The target is the toxin CcdB from Leclercia, a member of a family of bacterial toxins that poison DNA gyrase.

Target sequence: MQFCVYRNKGKNKAYPYLLEVQSPLADDYLGAKLVIPLAKSDFFSSKIPERMFPLVVINGQQYRLITADIVAAPNELFGDKVADLRHQSDLIKGAIDFMFYGF

The site combines a loop running from target K11 to Y15, a hydrophobic patch around F43 and I66, and a stretch from the acidic D69 to L77. The binder is a nanobody of 119 residues.

Starting binder sequence: QVQLAETGGGLVQPGGARTLSCAASESISRFLLMGWYRQAPGKPRELVAEITRAGVTAYGDSLKGRFTISRDNAANTVNLQMNNLAPEDTALYYCNAFLWRSIKHYDYWGQGTQVTVSS

A model of the two together, with the target as the first chain:
């Protein structure tokens, strides 16, 4: 579901969660969905724009949207849903708009 | 066919340091994730360090602080700085590159470079 967060079943430890950003109107596509990976908030340098990498809270811990790594993840790599961020959709869309258009 | 080439292995004294380098046949910006794994004789292969295209890192248990992974986009390499080496760090070190593409994911592995910590 768009703007919901899922456990990453892939092998990488750096990206424990996947934020689905693909529109449900595009869900007839192949067996993958566009995601923004989430990483723990403490890895960032001060040179990275905060608007492009916004903070969210997942189960009481802070994570950043790694918008620069937006990617199609195979459906088989989606684990359990752990959060629903639809109330922060404007924040997420803003990060995507900054990454793609610079505004 | 993606090819990964490790360099920098060899013999090192306990307490010493070593930098491993992994060169890729294609741009390293193509991969979501690159990393280093190691395997000692009779043991399973284990994660040493990984780095994403965006620069997010993760380390194997107990290795953070001694080992540092970095990307060098200009040299097209992923590097592993290893400090305070001990005999238990003796292993064959492999470069790995990982990518999601459409409905599939792909792993690429180097041949490995031996690091031997002698007394």
């Amino acid at each position: 579901m768009q703007f919901c967060v899922y456990r990453n079943k892939g092998k990488n430890k750096a990206y424990p969660y996947l934020l689905e950003v693909q529109s449900p109107l595009a869900d007839d596509y192949l067996g993958a969905k566009l995601v923004i990976p989430l990483a723990k908030s403490d890895f960032f340098s001060s040179k990275i724009p905060e608007r492009m990498f916004p903070l969210v809270v997942i189960n009481g811990q802070q994570y950043r949207l790694i918008t620069a790594d937006i990617v199609a993840a195979p459906n088989e790599l989606f684990g359990d849903k752990v959060a629903d961020l639809r109330h922060q959709s404007d924040l997420i869309k803003g990060a995507i708009d900054f990454m793609f258009y610079g505004f | 066919q993606v090819q990964l080439a490790e360099t920098g292995g060899g013999l090192v004294q306990p307490g010493g340091a070593r930098t491993l380098s992994c060169a890729a046949s294609e741009s390293i910006s193509r991969f979501l994730l690159m990393g280093w794994y190691r395997q000692a004789p009779g043991k399973p292969r284990e994660l040493v360090a990984e780095i994403t295209r965006a620069g997010v890192t993760a380390y194997g248990d107990s290795l953070k602080g001694r080992f540092t992974i970095s990307r060098d986009n200009a040299a097209n390499t992923v590097n592993l700085q290893m400090n305070n080496l001990a005999p238990e760090d003796t292993a064959l070190y492999y470069c790995n590159a990982f990518l999601w593409r459409s409905i599939k994911h792909y792993d690429y592995w180097g041949q490995g470079t031996q690091v031997t910590v002698s007394s």

Both chains are numbered sequentially, not by an antibody convention. Every structure and every effect on binding here comes from computation, not experiment. Each trial mutates the binder and is compared with the parent sequence, the best design up to that point.

Trial 1 is L33→I in CDR1, where the leucine packs against target N12. If this mutation were made, binding would probably improve. Isoleucine keeps the N12 contact. Nearby, binder E50 shifts its packing from target K13 to A14, and binder F98 loses its packing on target K11. The branched side chain may seat the target loop better, though the contacts do not establish this. L33→I is carried forward.

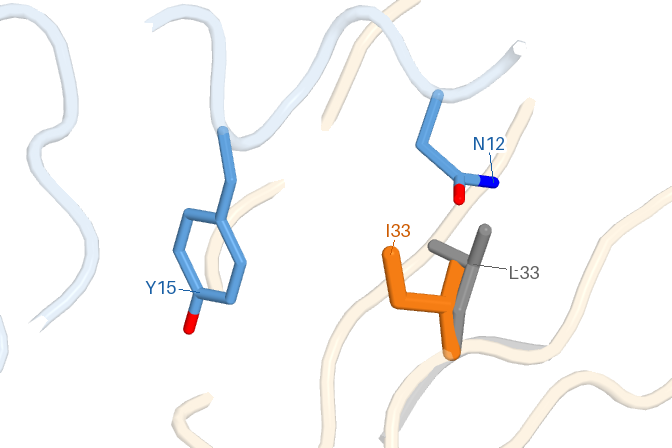
L33→I beside target N12 and Y15, with the old side chain in gray, the new one in orange and target residues in blue. These views use one predicted model apiece and draw its polar contacts as dashes; a bond that most other predictions lack is treated as absent in the text.

Trial 2 is S102→G in CDR3, where the serine only grazes target L30, A32, A73 and P74. The mutation is predicted to leave affinity about the same. Glycine makes similarly faint contacts, suggesting that the serine side chain contributes little. The parent stays.

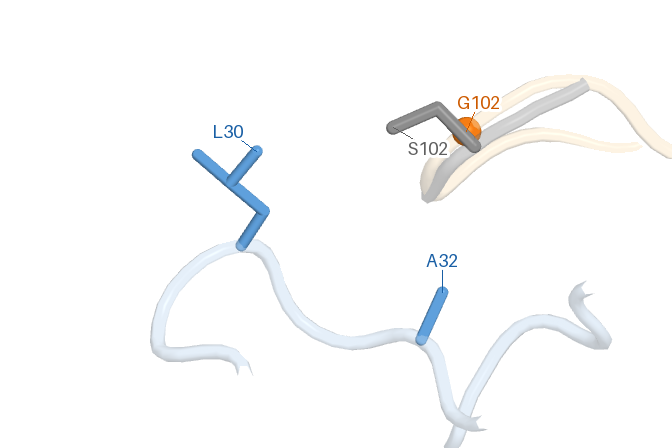
S102→G near target L30 and A32.

Trial 3, S102→R, replaces the same lightly touching serine with a long, charged residue. Predicted binding is essentially unchanged from the parent. Arginine merely brushes target L30, A32 and P74, so there seems to be room for it but no partner for its charge. Serine is kept.

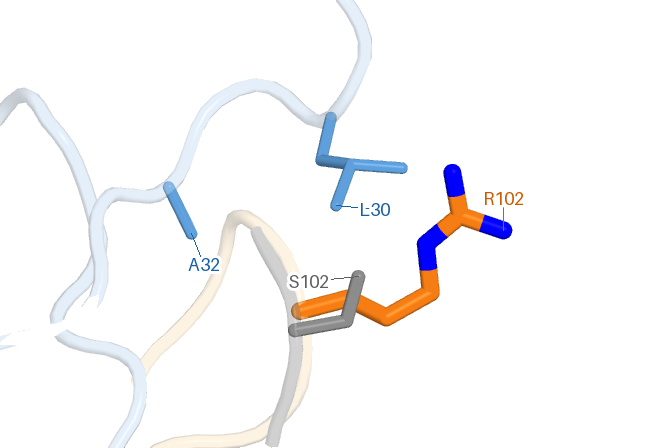
S102→R near target L30 and A32.

Trial 4 is V56→K in CDR2, where the valine packs against target A14, Y15, A39, F43, F44 and I66. With this mutation, binding would probably be severely compromised. The complex cannot be modelled with confidence, so there are no new contacts to read. A long, charged side chain is likely a poor match for this hydrophobic patch. Valine stays.

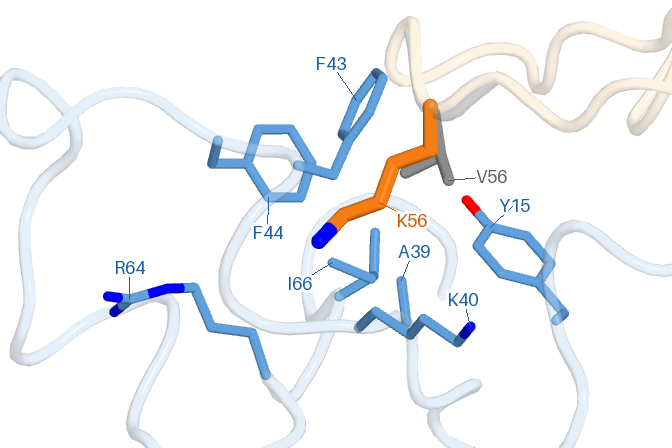
V56→K laid onto the parent's pose, near target Y15, A39, F43, F44 and I66.

Trial 5 is I103→A in CDR3, where the isoleucine rests against target G31. The mutation is predicted to boost affinity. Alanine preserves that contact with much less bulk. Since glycine has no side chain, a small residue may approach its backbone more comfortably. I103→A joins the parent sequence.

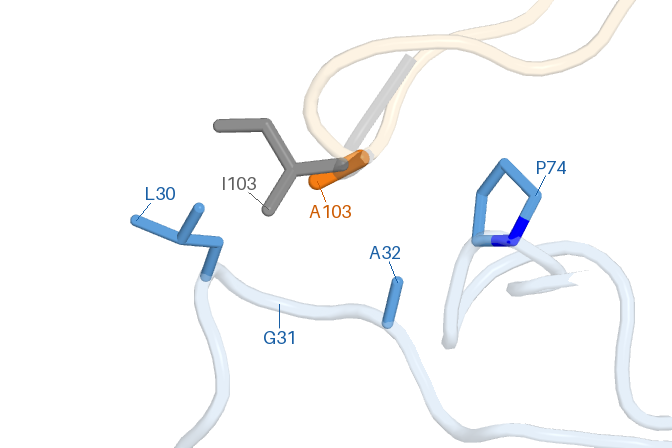
I103→A near target L30, G31, A32 and P74.

Trial 6 is L32→N in CDR1, where the leucine packs on target D69. Predicted binding is weaker than the parent's. Asparagine only skims target V71. Binder R53 loses its salt bridge to D69, and binder A54 and H105 lose packing on target D69 and L77, respectively. New hydrogen bonds, from binder Y37 to target K11 and binder E50 to target N12, apparently do not compensate. Leucine may help organize the contacts around D69, and it is retained.

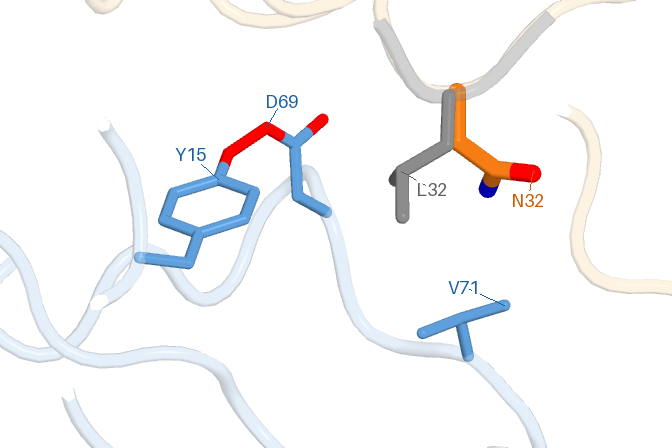
L32→N near target Y15, D69 and V71.

Trial 7 is R53→Y in CDR2, where the arginine forms a salt bridge with target D69. If this mutation were made, binding would probably be far weaker. No reliable model of the complex emerges. Tyrosine removes the charge pairing, and its large, rigid ring may be unable to fit while placing a hydrogen-bond donor near the aspartate. Arginine stays.

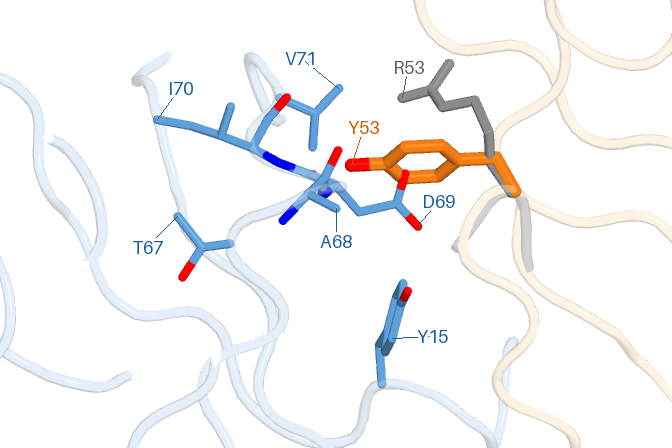
R53→Y laid onto the parent's pose, near target Y15, A68, D69 and I70.

Trial 8 is F98→E in CDR3, where the phenylalanine makes only glancing contact with target K11 and N12. The mutation is expected to raise affinity. Glutamate forms a salt bridge with K11. Binder Y37 and W109 also come to pack on that lysine, and binder W100 reaches target N8. The likely reason is that an underused ring gives way to a complementary charge, drawing the lysine in. F98→E is carried forward.

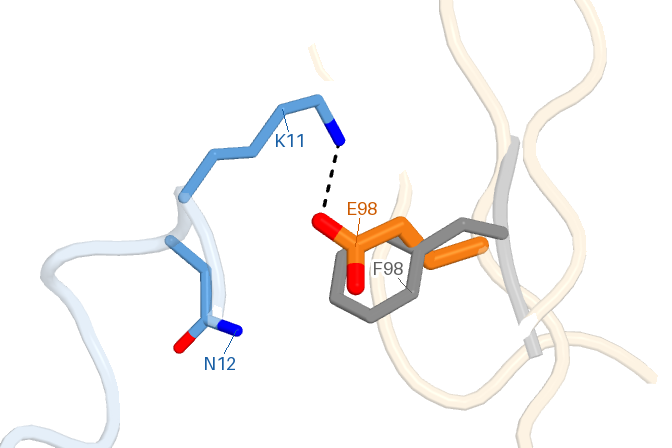
F98→E beside target K11 and N12.

Trial 9 is T57→Y in CDR2, where the threonine has no consistent contact with the target. Computed binding is about level with the parent. Tyrosine does pack on target F43 and S45, but contact at the edge of the patch seems to add little. The parent stays.

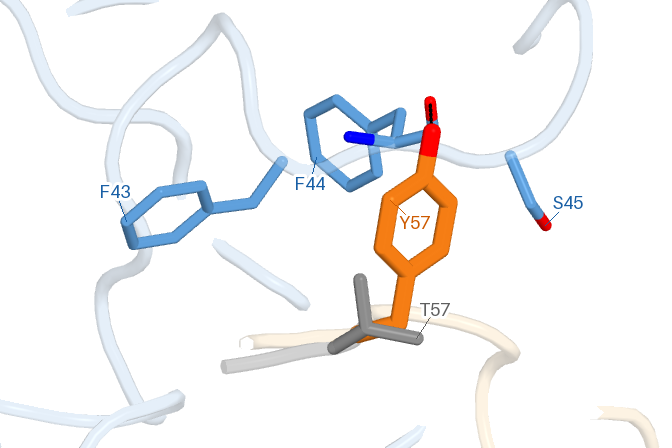
T57→Y near target F43, F44 and S45.

Trial 10, V56→R, returns to the valine lying against target Y15, A39, F43, F44 and I66. With arginine here, binding would probably be compromised. The new side chain packs on Y15, F44 and I66 but loses A39 and F43. Together with the lysine result, this suggests that the patch prefers a compact nonpolar residue to a long cation. Valine is kept.

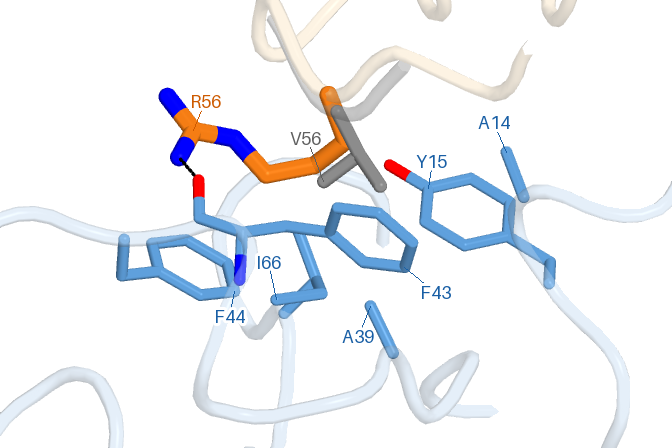
V56→R among target Y15, A39, F43, F44 and I66.

Trial 11 is K104→H in CDR3, where the lysine just brushes target P74. The mutation is predicted to have little effect on affinity. Histidine touches P74 just as lightly, as would suit a peripheral position. The parent stays.

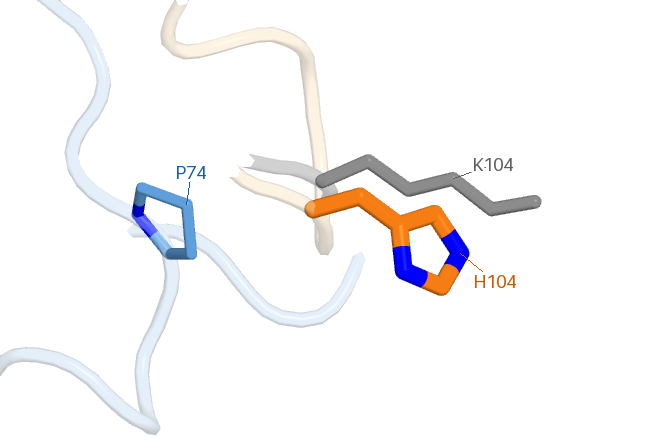
K104→H near target P74.

Trial 12 is Y59→W in CDR2, where the tyrosine scarcely reaches target K13. Predicted binding is comparable to the parent's. Tryptophan is no better engaged, and added packing elsewhere, of binder L32 on target V71 and binder E98 on target K11, brings no evident benefit. Tyrosine is kept.

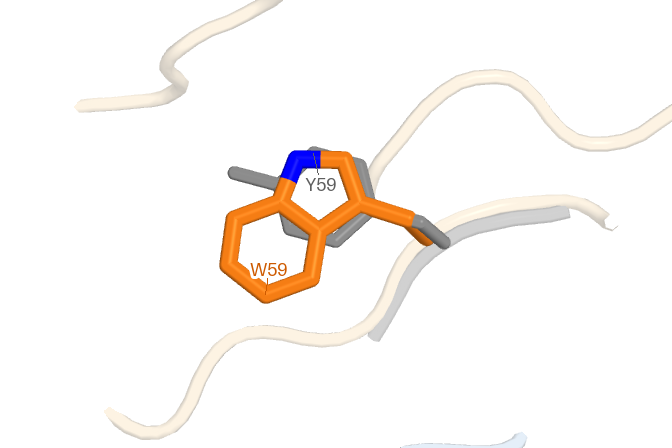
Y59→W, with no target residue close enough to be drawn.

Trial 13, K104→V, again replaces the lysine that skims target P74. If this mutation were made, binding would probably be much the same. Valine also makes only faint contact with P74, so neither charge nor shape appears to matter much here. Lysine stays.

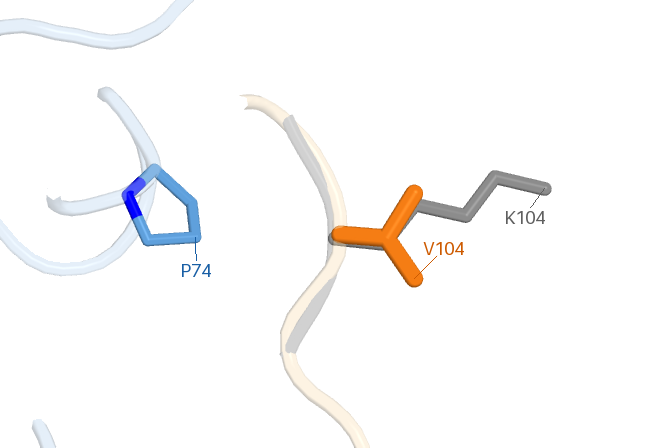
K104→V near target P74.

Trial 14 is H105→F in CDR3, where the histidine packs on target L77. The mutation is expected to leave affinity roughly intact. Phenylalanine packs on the same leucine, suggesting that either ring supplies the surface needed. Histidine is kept.

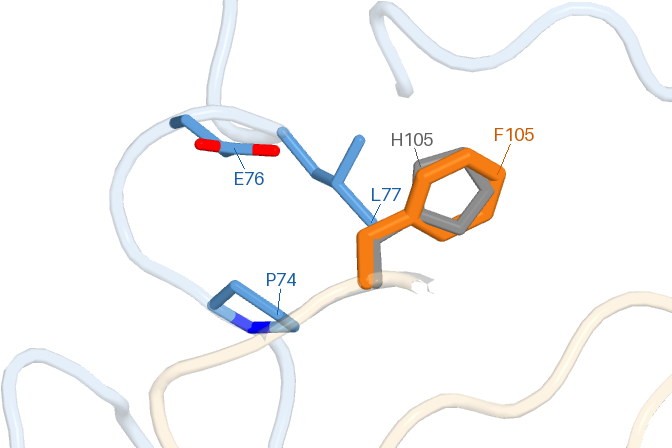
H105→F near target P74, E76 and L77.

Trial 15 repeats S102→R in a parent that now carries A103 and E98, with the serine grazing target L30, A32 and A72 to P74. Predicted binding is again about unchanged. Arginine finds no lasting contact and may simply face solvent. Binder W100 loses its packing on target N8 at no apparent cost. Serine stays.

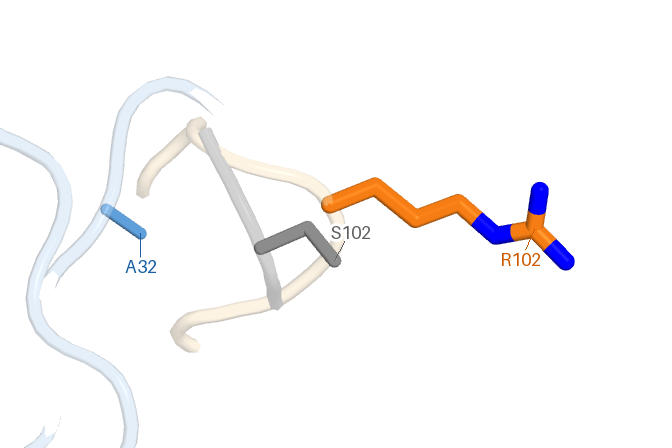
S102→R near target A32.

Trial 16, R53→H, replaces the arginine that pairs with target D69. With this mutation, binding would probably hold about steady. Histidine hydrogen-bonds to D69 and packs against it, while binder E98 adds packing on target K11. A salt bridge therefore seems dispensable if the replacement still engages the aspartate, and tyrosine's result may owe more to fit than to lost charge. The parent stays.

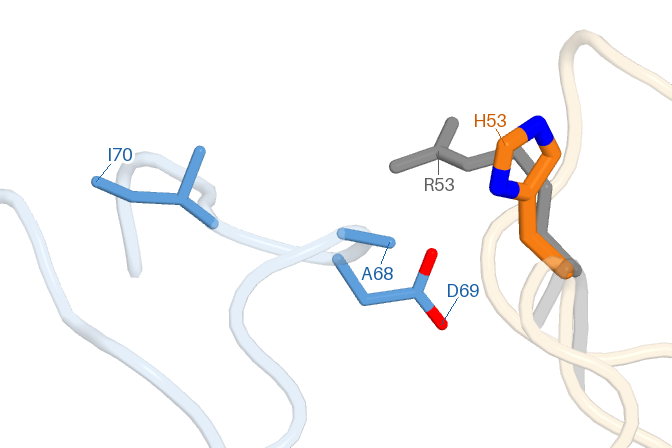
R53→H near target A68, D69 and I70.

The best design overall is L33→I + F98→E + I103→A. Its interface is modelled with confidence, and it is predicted to bind far better than the starting nanobody.

Final binder sequence: QVQLAETGGGLVQPGGARTLSCAASESISRFLIMGWYRQAPGKPRELVAEITRAGVTAYGDSLKGRFTISRDNAANTVNLQMNNLAPEDTALYYCNAELWRSAKHYDYWGQGTQVTVSS

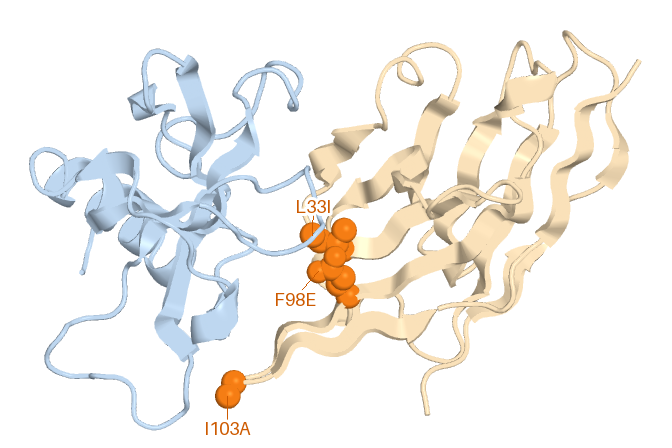
The whole final complex, with the target in pale blue, the binder in pale orange and the side chains that differ from the start as orange spheres.

The predictions favor a binder that surrounds target K11 with acidic and aromatic side chains. Binder E98 and D107 form salt bridges to it, N96 donates or shares a hydrogen bond, and Y37 and W109 pack against it. Along the same target loop, isoleucine is preferred to leucine at binder position 33, against N12. Binder E50 hydrogen-bonds to the backbone of target K13 and A14, and binder D61 pairs with K13, though neither is tested by mutation.

At target D69, the models favor leucine at binder position 32 and a well-fitting polar partner, arginine or histidine, at 53. The patch around target F43 and I66 suits a compact hydrophobe such as binder V56, and target G31 suits a small residue such as binder A103. Binder W100, also untested, spreads across target L18, V71, A73, P74 and L77, with either histidine or phenylalanine at binder position 105 adding contact to L77.

Binder positions 57, 59, 102 and 104 tolerate the substitutions tried but gain nothing from them. The choices to avoid, as predicted, are long positive side chains at 56, tyrosine at 53 and asparagine at 32.